The target is a peptidase M41 domain-containing protein from Actinomycetes.

Target sequence: MSEGGRQQTISETLRFTDHQYRLYTAIHEIGHAATGLATGNCSVDACELTITPGAATDAYTDISWVPDHTAQHTQLIFLHGGLLAQEQWMRETRLWTPERTLAARSGARHDFAAMEQLATDESSVRKACDESRKLMLRYWRGITEAAQLLCDTGRITGQEICDLLNRYA

Starting minibinder sequence: MIVALAVAKSREDAERAQITAFISFGVTTRIEEDERGRYVNYLEEVDPESEDGRLFLKYIQENAEILEGVELIGEVVPRR

Every structure and outcome described here is a computed prediction, plausible but not verified by experiment.

## Step 1: G26N

The binder's G26 sat in a loop, just grazing the target's R105. Swapping it for asparagine was predicted to impair binding, so the starting design remained the parent, the best design so far.

N26 made the same faint contact, but the binder's T28 lost its hydrogen bond to target E122, and its F56 came away from target L102. Glycine allows unusual backbone angles, which this loop may need to position its surroundings.

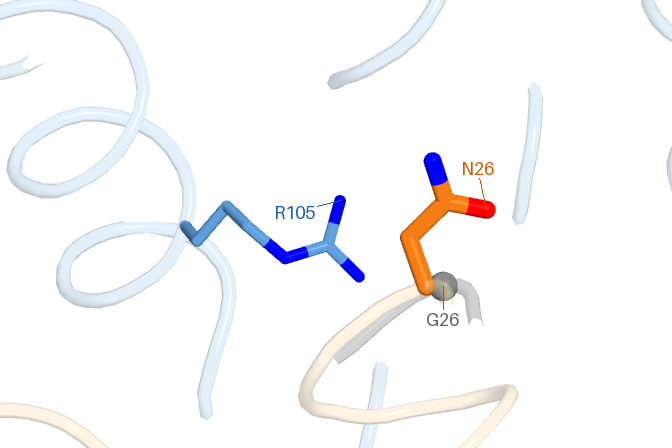
G26N beside target R105, with the old side chain in gray, the new one in orange and target residues in blue. Each close-up shows one of several predicted models, with close polar atoms joined by dashes; the discussion ignores those that don't recur across predictions.

## Step 2: I23L+F25N

Both swaps fell in the binder's first helix, where I23 nestled against the target's F112, M115, E116 and V125, and F25 brushed R105. The variant was a far poorer predicted binder and was dropped.

It could not be placed reliably on the target. Leucine's different branching may fit the largely nonpolar patch badly, or asparagine may unsettle the helix, but the pair left those explanations unresolved.

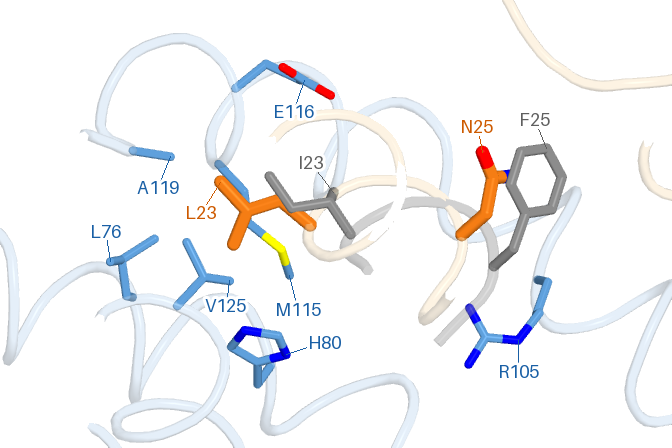
I23L+F25N overlaid on the parent's pose, with target L76, H80, R105, M115, E116, A119 and V125.

## Step 3: F22S+Y59V

The binder's F22 lay against target E122, V125, R126 and C129. On its second helix, Y59 rested on target L102 and hydrogen-bonded to S106. Shrinking both had a negative predicted effect, and the parent stayed.

S22 reached only E122 and V125, while V59 kept L102 but lacked the hydrogen bond. Either loss could account for the result.

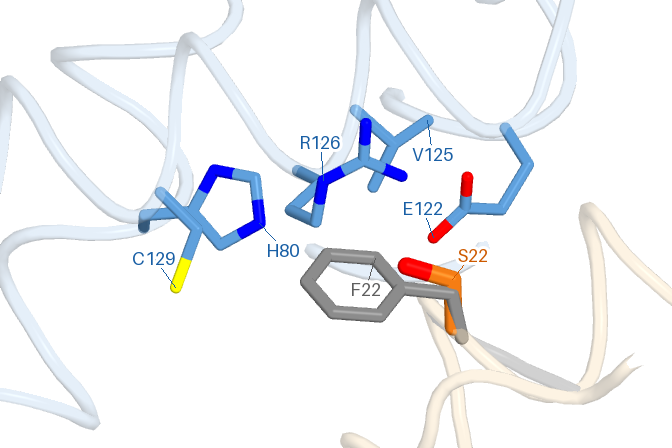
F22S with target H80, E122, V125, R126 and C129.

## Step 4: S10T

S10, in a binder loop, had no lasting contact with the target. Threonine left predicted binding essentially unchanged and was not kept.

T10 also stayed clear of the target, as one might expect of a mild swap outside the interface. The binder's D52 settled against target P98, with no evident benefit.

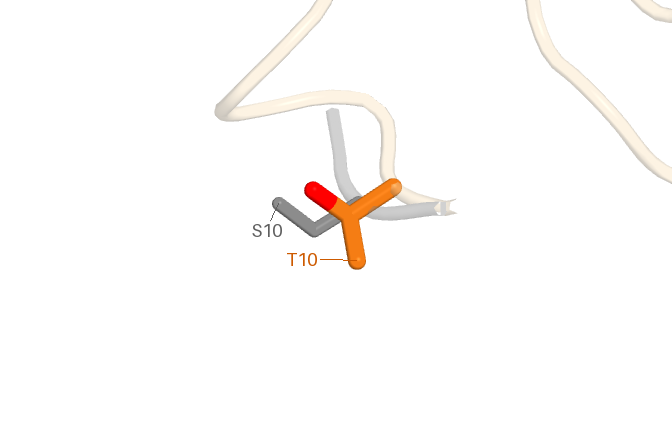
S10T, with no target residue close enough to draw.

## Step 5: I66L

I66 belonged to the binder's second helix and made no steady target contact. The leucine variant outperformed the parent in silico and took its place.

L66 had no steady contact at this stage either, but a salt bridge appeared between binder R16 and target E116. Leucine generally suits helices better than isoleucine, so the gain may have come indirectly, through the binder's own packing.

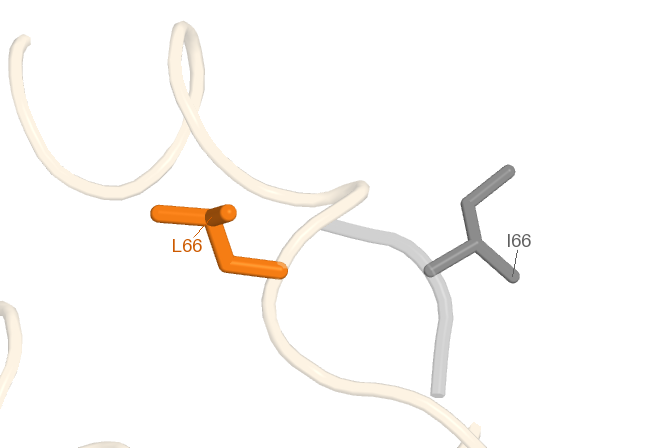
I66L, with the old binder overlaid on the new pose and no target residue near enough to show.

## Step 6: D52E

The binder's D52, also in the second helix, lightly touched target P98. Lengthening it to glutamate was neutral for predicted binding, and D52 was retained.

E52 grazed target W96 instead. Trading one marginal contact for another at the same charge probably mattered little.

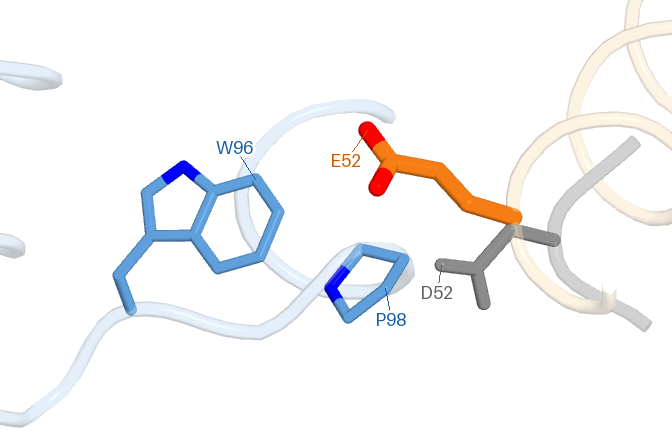
D52E near target W96 and P98.

## Step 7: E68K

This swap reversed the charge of E68, a binder loop residue without a persistent target contact. The predicted effect was positive, and E68K joined I66L in the parent.

K68 did not engage the target either, so the contacts do not explain the gain.

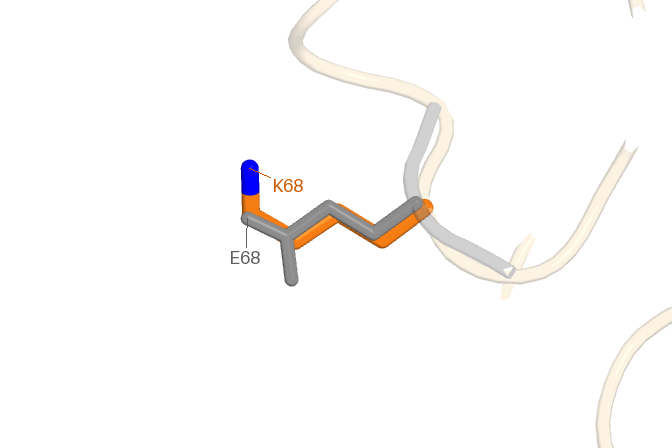
E68K, with no target residue within drawing range.

## Step 8: I23S

In this parent, binder I23 pressed against target F112, M115, E116 and V125 and made a backbone hydrogen bond to R105. Serine was predicted to impair binding severely and was discarded.

No dependable bound arrangement emerged. A small polar side chain would leave the nonpolar patch poorly covered. Unlike step 2, this swap stood alone, pointing directly to I23 as a likely anchor.

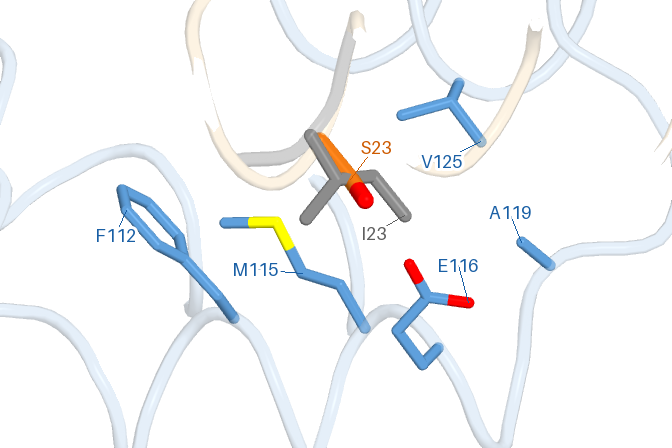
I23S overlaid on the parent's pose, with target F112, M115, E116, A119 and V125.

## Step 9: S24Q

Next along the binder's first helix, S24 met target R105 through a backbone hydrogen bond. With glutamine there, the design underperformed in silico and was set aside.

Q24 kept that bond, leaned on target F112 and hydrogen-bonded to E116. Meanwhile, the binder's T20 lost its own bond to E116. Glutamine may simply have displaced an existing partner while paying the cost of immobilizing a flexible side chain.

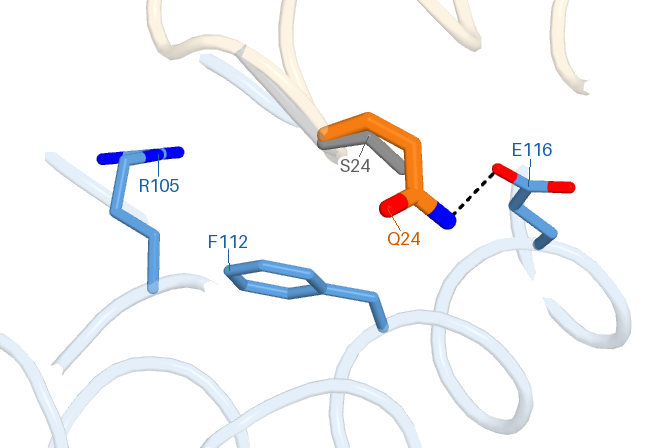
S24Q with target R105, F112 and E116.

## Step 10: F22L+S24K

Binder F22 spanned target E122, V125, R126 and C129, while S24 held its backbone bond to R105. The predicted effect of swapping both was strongly negative, leaving the parent unchanged.

The variant's position on the target was too uncertain to read contacts from. Leucine may cover less surface than the aromatic ring, and lysine may be repelled by nearby target arginines, but neither swap was tested alone.

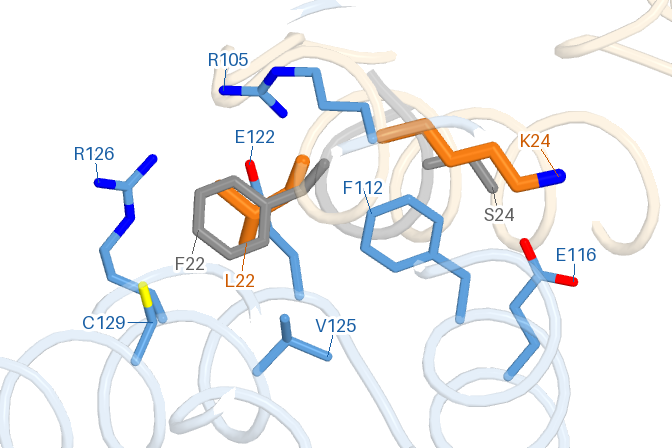
F22L+S24K with target R105, F112, E116, E122, V125, R126 and C129.

## Step 11: F25Y

The binder's F25 only skimmed target R105, and tyrosine added just a hydroxyl to its ring. The result was a much poorer predicted binder, so F25 stayed.

Y25 still skimmed R105, but binder Y59 lost its hydrogen bond to target S106. One possibility is that F25 helps pack the binder's helices together, in a space that tolerates a polar group badly.

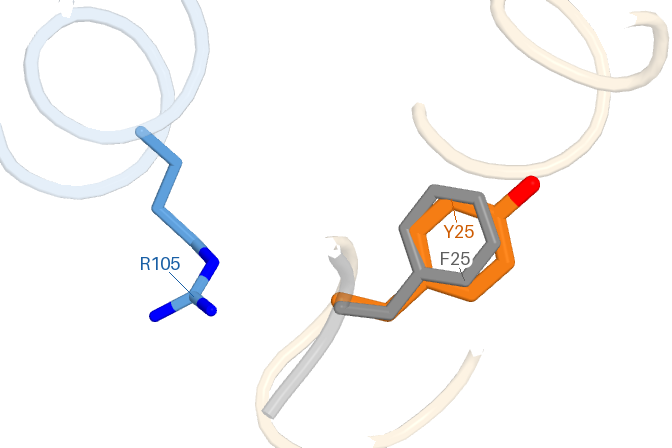
F25Y beside target R105.

## Step 12: I19R+L55A

I19, on the binder's first helix, contacted target D121 and E122. L55, on the second, sat against target P98, E99 and L102. The double swap underperformed by a wide margin in silico and was not carried forward.

R19 formed a salt bridge with target E116 and touched A119, D121, E122 and V125, while binder T28 moved its hydrogen bond from E122 to R126. A55 hardly reached L102. Lost leucine packing may have outweighed the salt bridge, or the arginine itself may have disturbed the fit.

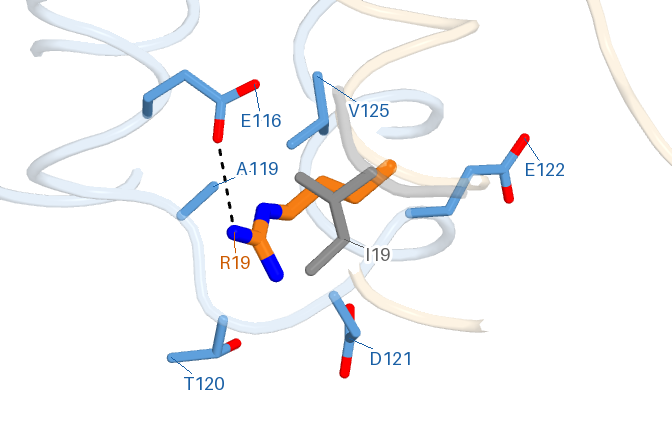
I19R with target E116, A119, T120, D121, E122 and V125.

## Step 13: Y59R

Binder Y59 combined packing against target L102 with a hydrogen bond to S106. Arginine was predicted to impair binding sharply, and the parent held.

R59 still touched L102, but the hydrogen bond was gone, and the binder's L55 and F56 both lost their packing against L102. The tyrosine ring probably helps organize this nonpolar cluster in a way that a flexible, charged chain cannot.

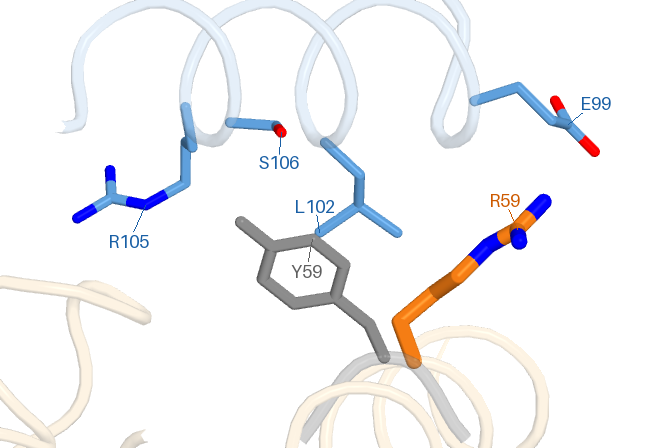
Y59R with target E99, L102, R105 and S106.

## Step 14: S24Y+F56L

The binder's S24 offered its backbone bond to target R105, and its F56 rested against target L102. Together, the swaps were predicted to improve binding, and both entered the parent.

Y24 preserved the backbone bond, lay against target R109, F112 and E116, and hydrogen-bonded to E116. L56 only brushed L102, while binder D52 gained contact with P98. Glutamine had also reached F112 and E116 in step 9, so any advantage of tyrosine may lie in its rigid ring and its reach to R109. Still, the gain belongs to the pair, since neither swap was isolated.

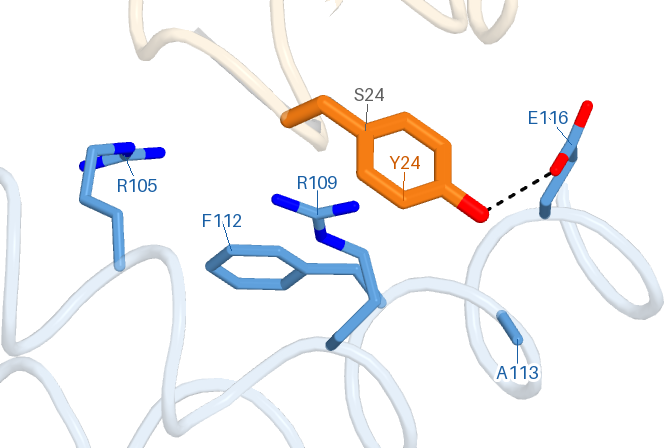
S24Y with target R105, R109, F112, A113 and E116.

## Step 15: Y59M

By now, binder Y59 touched target L102 and hydrogen-bonded to R109 and to both the side chain and backbone of S106. Methionine made a poorer predicted binder and was not adopted.

M59 kept the L102 contact but none of the hydrogen bonds. Binder Y24 also slipped off R109, and D52 off P98. As with valine and arginine here, reaching L102 was apparently no substitute for a ring tipped with a hydroxyl.

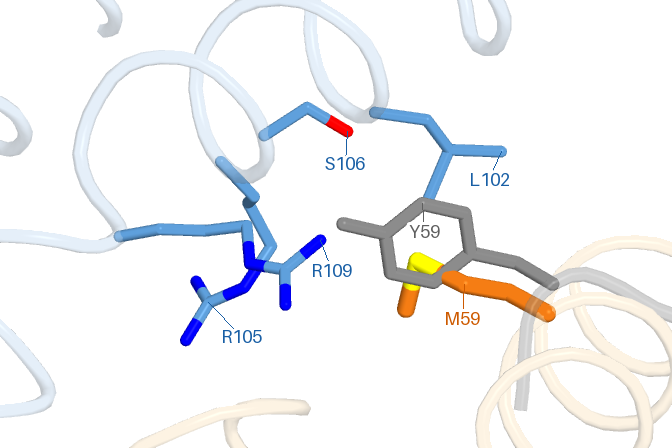
Y59M with target L102, R105, S106 and R109.

## Step 16: T20I

In the binder's first helix, T20 now lay against target E116 without its earlier hydrogen bond. Isoleucine performed about the same in silico, and the parent kept threonine.

I20 also touched E116, although binder Y24 lost its packing against that residue. With no hydrogen bond to E116 at stake, the threonine hydroxyl seemed dispensable.

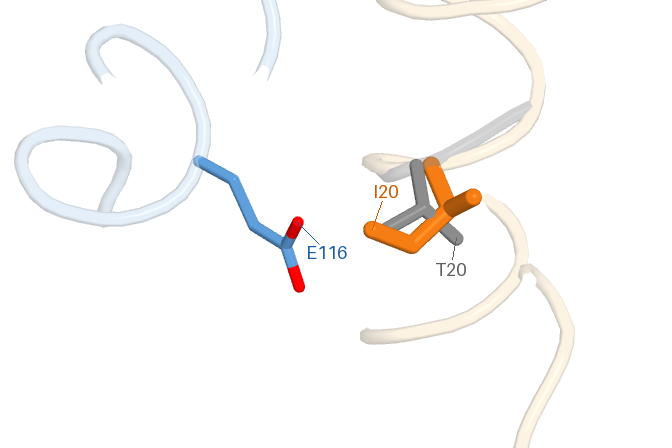
T20I beside target E116.

## The final design

The best design came from step 14 and carried S24Y+F56L+I66L+E68K. It was a far better predicted binder than the start, with a confidently modelled interface.

Final sequence: MIVALAVAKSREDAERAQITAFIYFGVTTRIEEDERGRYVNYLEEVDPESEDGRLLLKYIQENAELLKGVELIGEVVPRR

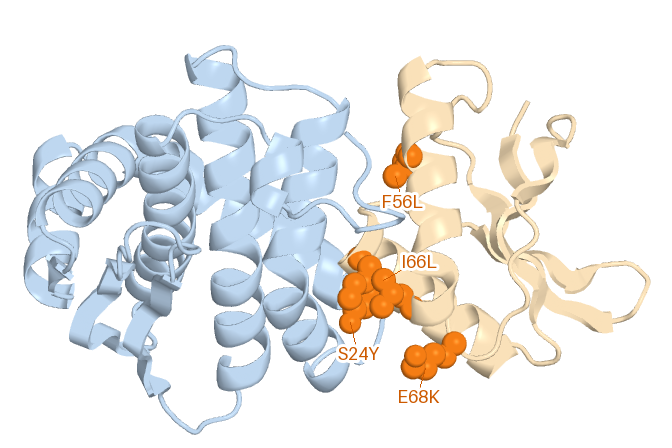
The whole final complex, with the target in pale blue, the binder in pale orange and side chains that differ from the start as orange spheres.

## What this target wants

The predictions favor a first helix with substantial nonpolar side chains at binder positions 22 and 23: phenylalanine against target E122, V125, R126 and C129, and isoleucine against F112, M115 and E116. At position 24 they favor tyrosine, at least alongside L56, covering target R109 and F112 and bonding to E116. The binder's Q18, I19 and T28 complete this side around target E122.

On the second helix, they favor tyrosine at 59, which both packs against target L102 and hydrogen-bonds to S106 and R109. Binder L55 supplies nonpolar contact around target P98 and L102, while N63 and L66 meet R109 in the final model. Away from the main contacts, the binder's F25, G26 and K68 were preferred, and the swaps tried at 10, 20 and 52 made little difference.

The models argue against a small polar residue at 23, glutamine at 24, a hydroxyl on F25, asparagine at 26 and replacing Y59. Shrinking F22 or L55 and putting a positive charge at 19 or 24 also look risky, although that evidence came only from paired swaps.